Residue Replacements in a Minibinder Designed Against Deoxyguanosine Kinase

The surface of deoxyguanosine kinase covered by this binder is built around two β-strands, with helices and loops on either side. The binder, a 71-residue miniprotein, places its first strand between those target strands, runs its second along the far edge of one of them, and lays a helix across the adjoining hydrophobic side chains. The structures described here are computed, and every gain, loss or lack of change is likewise an estimate, with no measurement behind it.

The target, from a jawed vertebrate, has the sequence: MFVIPQELSSTQKTAGNLLQMLYQDPHRWSYTFQSYSCMSRIKVHLAPVSPRLLSAEQPVQIFERSVYSDRYVFASNLYQIGWLNEIEWTVYQDWHTYLLNQFGSRVALEGIIYLQASPEKCLERLHRRGRDEEKEIQLEYLKQLHSQHENWLVKRCTELHFEHLKNIPVLVLDVNEEFEDDKTRREKLFEDVKKFVNSLKLEK

The starting binder has the sequence: MLRFMIETSEIGESSRRLAAALVRLLARLPKDGGKYAFAIYTDDDDDVDIIDVGPDTDDDDIEAAARAAFR

In silico complex, binder last:
């Protein structure tokens, strides 16, 4: 069984080696992989903000996933499937909670846009658009990820450990149907996104 | 500064294509409400792109920047 528990977009040699090791021995390398992945994203969140962005009339930071996704979707899933043992999961959660609390507002988010698609649609798109190595991913893994996202962002029943996250505004966009080539769907989605972004600005 | 996350249960290339499509929708905001600067972040601290978008920004430039940010 081949499972890709988390993607790394980095071209760094260390990240490529860890993914290969994870594939070959998940029980040995899942904790190391998740810790390194989250540390890399913490660095991204804490990086100095570009002066160009600071001087902008309406600056916006957009994160493709986050340090919270790392814990509540990916690491949580590895624990549920048994690749993280009880001690590793406890240690992960303890340092994750501690570090993010130390950084406070520097890692806080004002909102989440969740692009919702069924696991079957995700698999179809992965087979159509994915790299060859990504085409080995099984539907069961996508169902696990989907379930974690639904519990967190739709059902809102995931136990969260950061207060700002508990009532964070979430916009759910149904992307099961293609929208870029469909003017009516594009306009509908744009209006939803526009209302959402405007509502976030008013809450500031 | 407004900060938000794009999240999806899709992974790999498909996830990136959906994120790019959303950024293209967001780029339309300035046509009605002023100038924006979007900084797009992934899991790599070397991979930050900033897209300045105003009412007159060329759609081809927006699309190119979005593709680069989510490659």
């Amino acid at each position: 069984m081949f499972v890709i528990p988390q993607e790394l977009s980095s071209t760094q040699k260390t990240a490529g080696n860890l993914l290969q090791m994870l594939y070959q021995d998940p029980h040995r390398w899942s904790y190391t992989f998740q810790s390194y992945s989250c540390m890399s994203r913490i660095k991204v969140h804490l990086a100095p903000v570009s002066p160009r962005l600071l001087s902008a009339e309406q600056p916006v930071q957009i994160f493709e996933r986050s340090v919270y996704s790392d814990r509540y979707v990916f690491a949580s899933n590895l624990y549920q499937i048994g690749w993280l043992n009880e001690i590793e999961w406890t240690v992960y959660q303890d340092w994750h909670t501690y570090l993010l609390n130390q950084f406070g507002s520097r890692v806080a988010l004002e909102g989440i846009i969740y692009l919702q698609a069924s696991p079957e649609k995700c698999l179809e798109r992965l087979h159509r658009r994915g790299r060859d190595e990504e085409k080995e991913i099984q539907l069961e893994y996508l169902k696990q990820l989907h379930s974690q996202h639904e519990n967190w962002l739709v059902k809102r029943c995931t136990e969260l450990h950061f207060e700002h996250l508990k009532n964070i505004p979430v916009l759910v966009l149904d992307v099961n149907e293609e929208f870029e080539d469909d003017k009516t769907r594009r306009e509908k989605l744009f209006e939803d996104v526009k209302k959402f972004v405007n509502s976030l600005k008013l809450e500031k | 500064m407004l900060r938000f996350m794009i999240e999806t249960s899709e992974i790999g290339e498909s996830s990136r294509r959906l994120a790019a499509a959303l950024v293209r929708l967001l780029a339309r905001l300035p046509k009605d409400g002023g100038k924006y600067a979007f900084a797009i972040y992934t899991d790599d601290d070397d991979d930050v792109d900033i897209i300045d978008v105003g009412p007159d920004t060329d759609d081809d430039d927006i699309e190119a920047a979005a593709r680069a940010a989510f490659r």

Each design makes one replacement in the best design so far and is compared with it. The first is Ile51Leu, in the binder's third strand, where isoleucine has no steady contact with the target. The predicted effect is neutral. Leucine makes no steady contact either, so a similar hydrophobic side chain away from the interface probably matters little. Ile51 is kept.

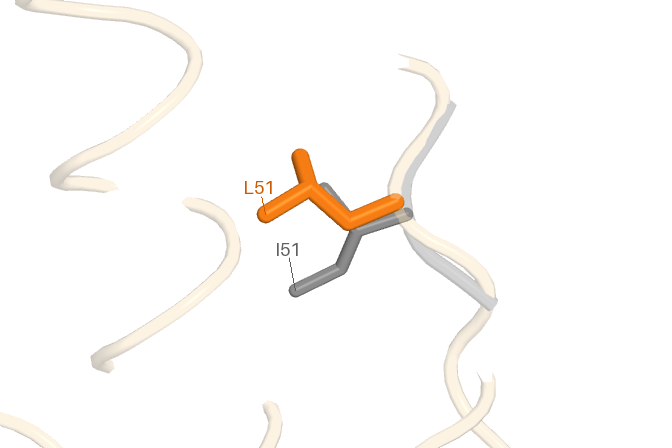
The Ile51Leu site, with the old side chain in gray and the new in orange; target residues, blue in these close-ups, are too distant to be drawn here. In every panel, a dashed line is a polar contact in that particular model; some don't hold up in repeat predictions, and the text doesn't count them.

Thr8Trp lies in the loop after the binder's first strand. Threonine hydrogen-bonds to the backbone of target Leu115, while its own backbone bonds to Arg65 and His149. For this variant, predicted affinity falls. Tryptophan keeps the backbone bonds and rests against target Glu64, Arg65 and Leu115, but the bond to Leu115 disappears, as does one between binder Ser15 and Glu64. A bulky ring seems a poor substitute for a small, well-placed hydroxyl, and Thr8 stays.

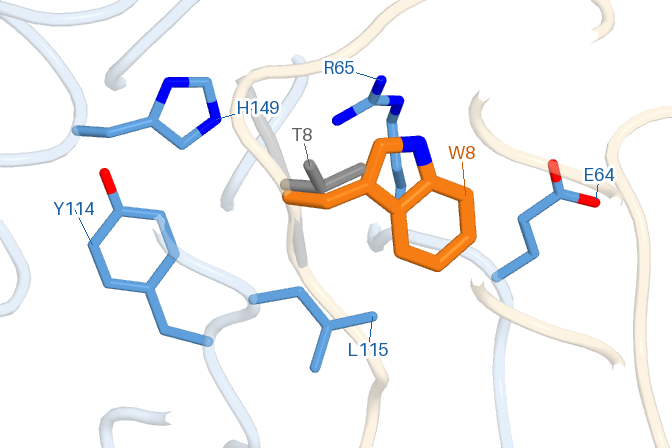
Thr8Trp among target Glu64, Arg65, Leu115 and His149.

Glu13Ser alters the binder's first helix, where glutamate only brushes target Arg129, Gly130, Arg131 and Glu134. Carrying Glu13Ser, the binder is expected to hold about as well as the best design so far. Serine hydrogen-bonds to Glu134 through both side chain and backbone, but such peripheral bonds may gain little over bonds to water. The replacement is not adopted.

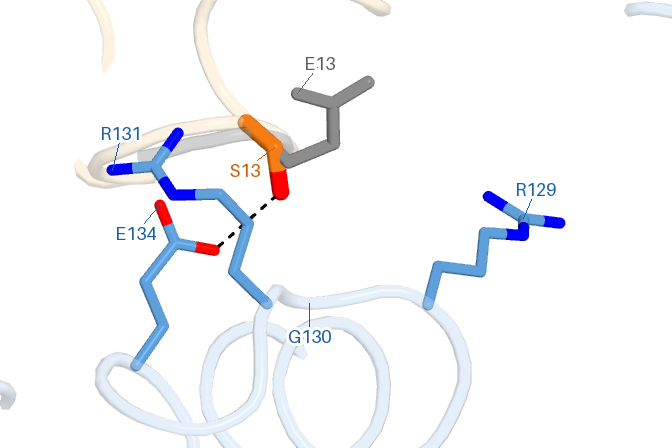
Glu13Ser beside target Arg129, Gly130, Arg131 and Glu134.

Arg3Glu reverses a charge in the first strand. Arginine lies against target Gln61 and Phe63 and donates hydrogen bonds to the backbone of Ser105 and Arg106. Computed affinity following Arg3Glu turns out lower. Glutamate retains the Gln61 contact and the main-chain bonds to target Glu110, but loses Phe63, Ser105 and Arg106. The likely reason is that a short acid cannot donate to backbone carbonyls and brings negative charge near Glu110. Arg3 remains.

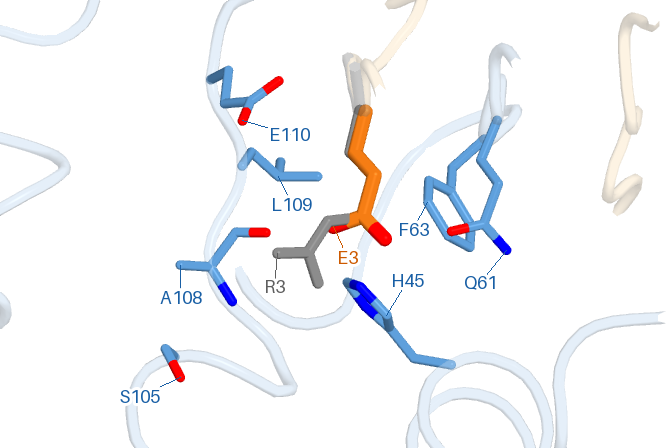
Arg3Glu with target Gln61, Phe63, Ser105 and Glu110.

Met1Val shortens the binder's first residue, which touches target Val49, Leu53, Pro59 and Gln61. With Met1Val, the modelled complex seems just as tightly bound. Valine gives up Val49 and Leu53, keeps Pro59 and Gln61, and picks up Val60. The chain end appears to accept either hydrophobic shape, and methionine is retained.

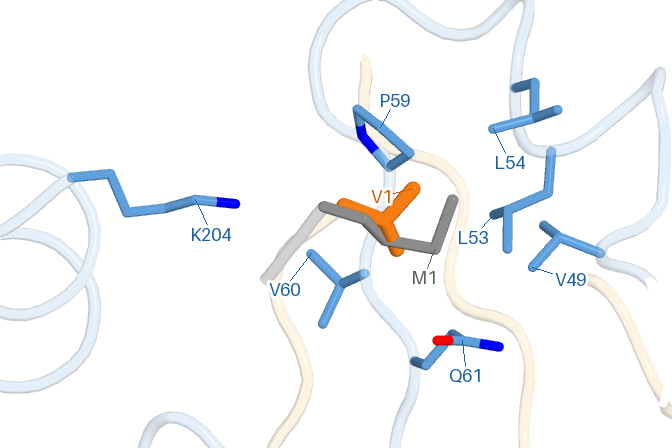
Met1Val near target Val49, Leu53, Pro59, Val60 and Gln61.

Tyr36Pro falls in the binder's second strand, where tyrosine sits against target Gln58 and Val60 and hydrogen-bonds to Gln58 and Lys201. The prediction amounts to a setback. Proline touches only Gln58. Losing the ring and its hydroxyl probably accounts for the decline, and proline is also generally ill suited to a strand. The design is set aside.

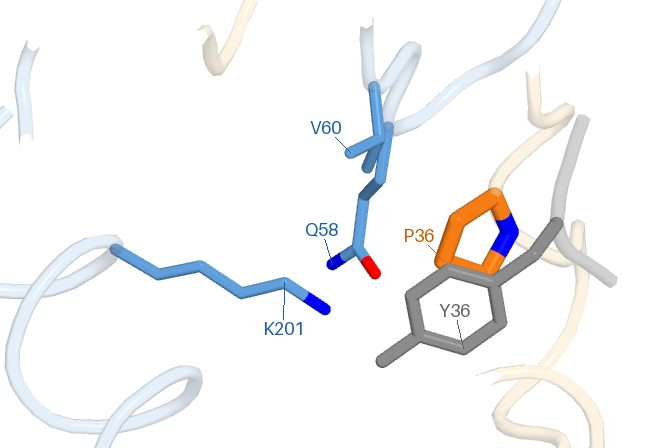
Tyr36Pro facing target Gln58, Val60 and Lys201.

Glu10Asn removes a charge from the loop after the first strand. Glutamate contacts target Cys122, forms a salt bridge with Arg125 and bonds through its backbone to Arg65. For the Glu10Asn variant, predicted affinity rises. Asparagine keeps the Cys122 contact and the backbone bond but leaves Arg125, while binder Thr8 now packs against target Leu115. A shorter, neutral residue may let the loop settle more closely, although the contacts do not fully explain a gain that costs a salt bridge. This becomes the best design so far.

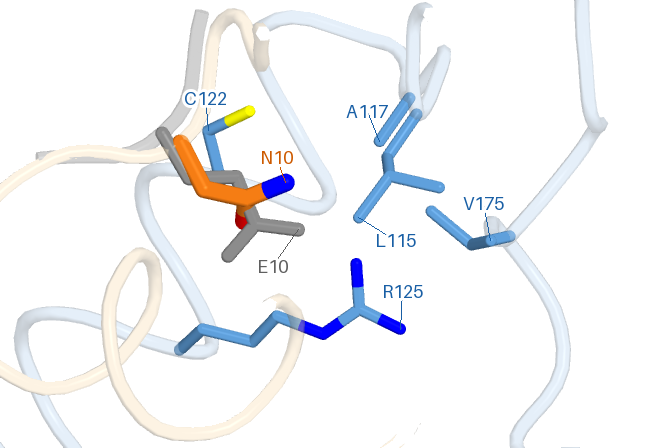
Glu10Asn with target Leu115, Cys122 and Arg125.

Ala21Gln enlarges a residue of the first helix that lies against target Phe179 and Glu180. Carrying it, the binder is predicted to be neither stronger nor weaker. Glutamine meets the same neighbours, which suggests that its extra length is accommodated without being useful. Ala21 is kept.

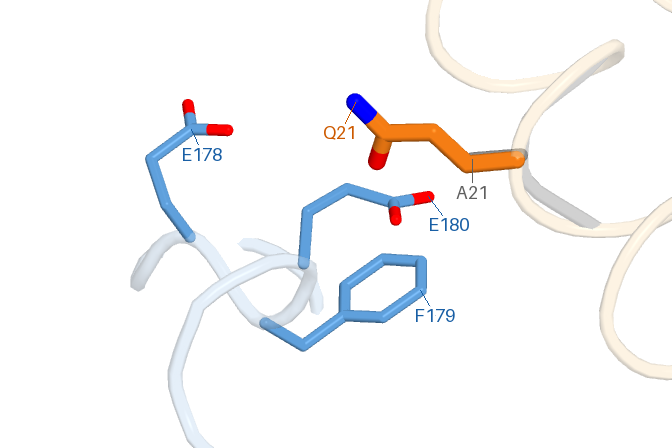
Ala21Gln next to target Glu178, Phe179 and Glu180.

Tyr36Ile returns to the second-strand tyrosine, which in the current model contacts target Gln58 and Val60 and hydrogen-bonds to Lys201. Affinity following this replacement is computed to be lower. Isoleucine suits a strand and still touches Gln58 and Val60, but it has no bond to Lys201. Since proline loses that bond too, the tyrosine's reach and polar tip probably matter in addition to its packing. Tyr36 stays.

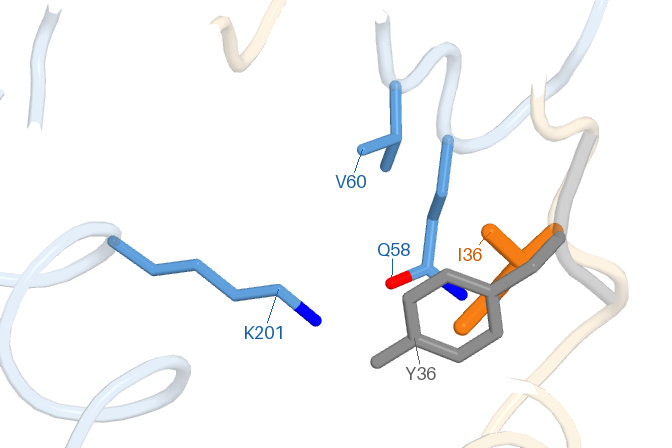
Tyr36Ile with target Gln58, Val60 and Lys201.

Ser9Pro adjoins the new asparagine in the binder's loop. Serine touches target His146 and His149 and hydrogen-bonds to the backbone of Ala117. With Ser9Pro, the modelled complex seems more tightly bound. Proline forfeits that bond but keeps both histidines and adds target Tyr114 and Cys122. Its nonpolar ring plausibly fills this pocket better, and may also stiffen the loop. The replacement is carried forward alongside Glu10Asn.

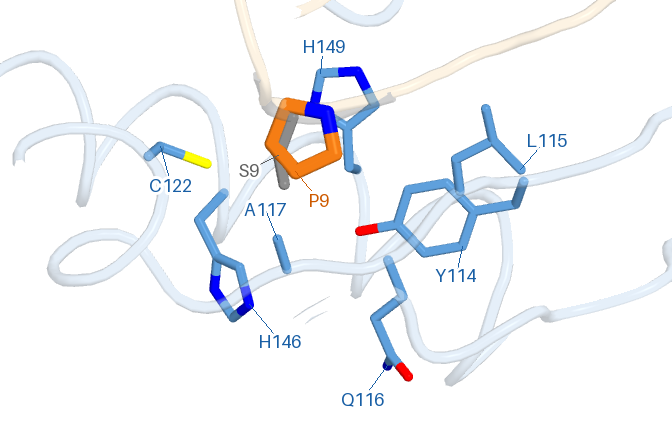
Ser9Pro surrounded by target Tyr114, Ala117, Cys122, His146 and His149.

Met5Ala trims a side chain in the middle of the first strand, where methionine contacts target Phe63, Arg65, Ser66, Leu109, Ile112 and Trp152. The computed result is an improvement. Alanine keeps only the main-chain pairing with target Gly111 and Ile113, but its neighbours rearrange. Binder Arg3 gains contact with target Ala108 and a salt bridge to Glu110. Binder Glu7 loses its salt bridge with Arg65 and now reaches Ser66, Ile112 and Trp152. Methionine may therefore have been crowding the site. The design, now holding Ala5, Pro9 and Asn10, becomes the best so far.

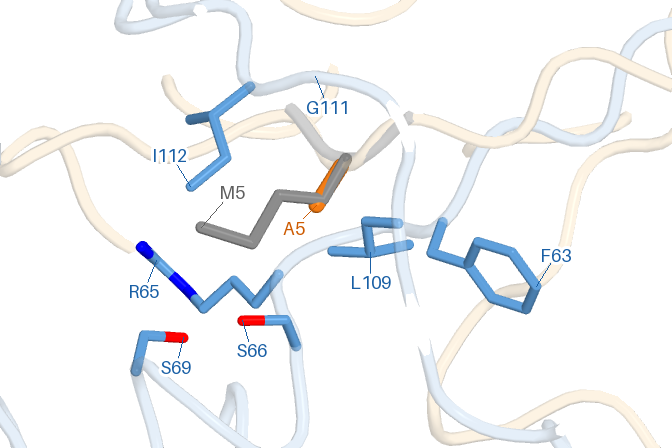
Met5Ala among target Phe63, Arg65, Ser66, Leu109 and Ile112.

Phe38Leu concerns a second-strand ring that lies on target Val60 and Ile62. For this variant, expected affinity falls. Leucine reaches only Val60, and binder Ile40 also loses touch with Ile62. The smaller side chain apparently leaves this hydrophobic patch less well covered, so Phe38 is retained.

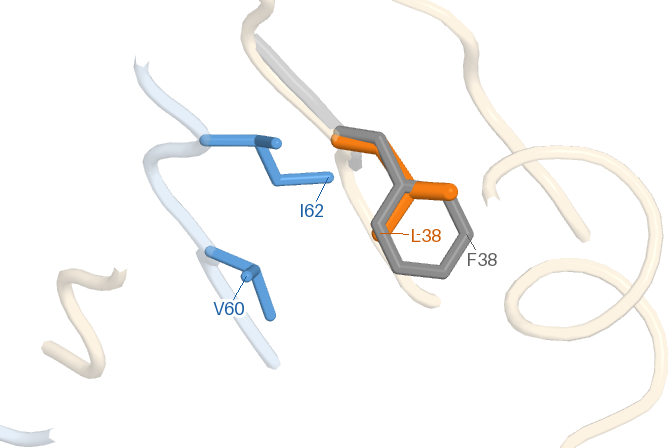
Phe38Leu over target Val60 and Ile62.

Tyr36Gln puts a flexible amide in place of the tyrosine that contacts target Gln58 and Val60 and bonds to Lys201. Carrying Tyr36Gln, the binder is predicted to be far weaker than the best design so far. Glutamine touches and hydrogen-bonds to Gln58, but loses both Val60 and Lys201. Taken with proline and isoleucine, this suggests that the position needs hydrophobic bulk together with a polar group long enough to reach the lysine. The design is dropped.

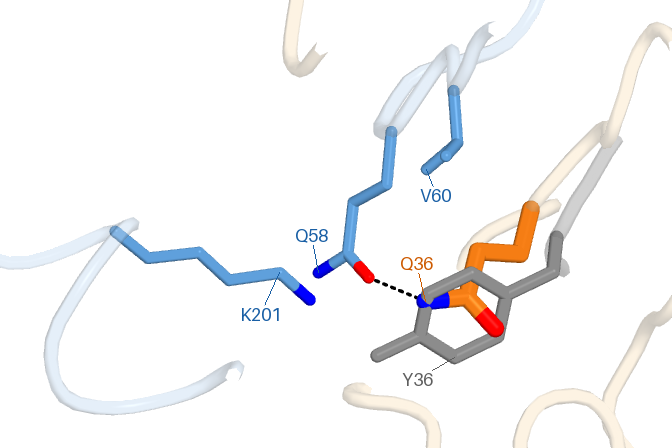
Tyr36Gln beside target Gln58, Val60 and Lys201.

Val23Ala shrinks a residue of the first helix that only grazes target Ile62. Predicted affinity following Val23Ala turns out much lower. Alanine has no steady target contact, and some way off binder Arg3 loses its contact with target Ala108 and its packing against Glu110. So small a local change does not explain the size of the fall; valine may support the packing of the binder's helix against its own strands. Val23 stays.

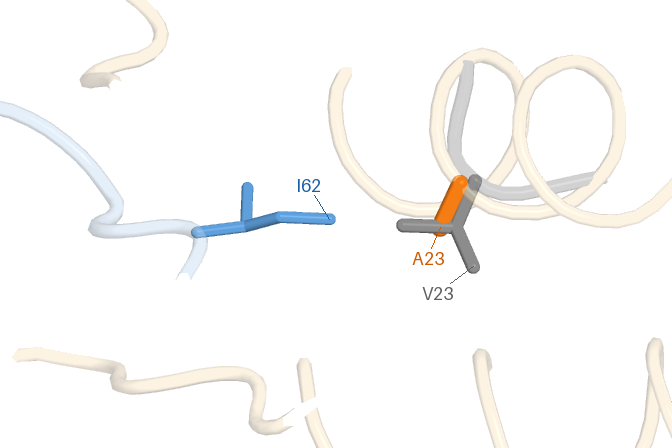
Val23Ala near target Ile62.

Gly34Ile adds a branched side chain to the loop before the second strand, where the glycine backbone hydrogen-bonds to target Gln58. With Gly34Ile, the modelled complex seems far more loosely bound. Isoleucine touches target Glu57, but the Gln58 bond is gone and binder Pro30 no longer meets target Lys194. The loop may depend on a backbone shape that glycine adopts easily and isoleucine resists. Gly34 is kept.

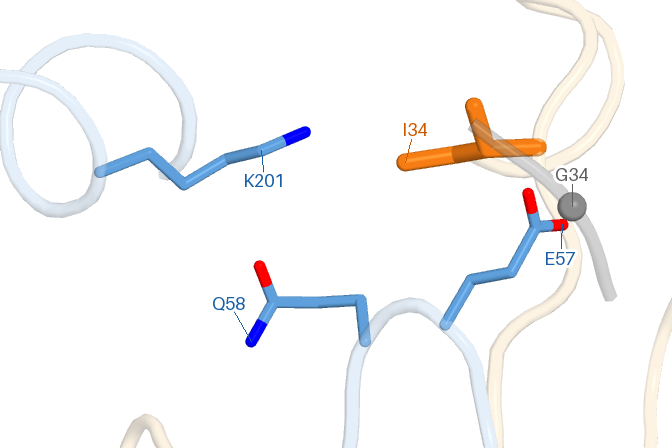
Gly34Ile with target Glu57, Gln58 and Lys201.

The best design overall thus combines Met5Ala, Ser9Pro and Glu10Asn. It is predicted to bind far better than the starting design, and its interface is modelled with confidence.

Its sequence is: MLRFAIETPNIGESSRRLAAALVRLLARLPKDGGKYAFAIYTDDDDDVDIIDVGPDTDDDDIEAAARAAFR

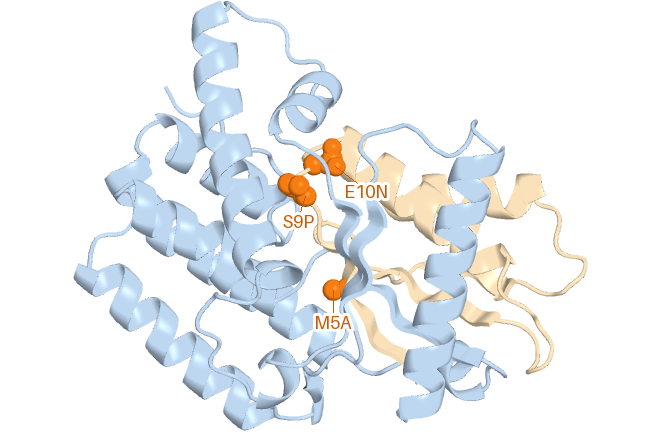
The final complex, with the target in pale blue, the binder in pale orange and the side chains that differ from the start as orange spheres.

The predictions favor a binder anchored by strand pairing, with positions 2 to 7 bonded to the target's main chain along Gln61 to Arg65 and Glu110 to Leu115, and positions 35 to 41 along Gln58 to Glu64. On that frame they favor a long, positive hydrogen-bond donor at binder position 3, a small residue at 5, threonine at 8, proline at 9 and a short neutral amide at 10. Tyrosine at 36 and phenylalanine at 38 cover the target's Val60 and Ile62, with the tyrosine also reaching Lys201, while valine at 23 and glycine at 34 seem to preserve the binder's shape. Positions 1, 13, 21 and 51 tolerate the replacements tried. The changes to avoid, by these estimates, are an acid at 3, bulk at 8 or 34, and smaller side chains at 23, 36 or 38.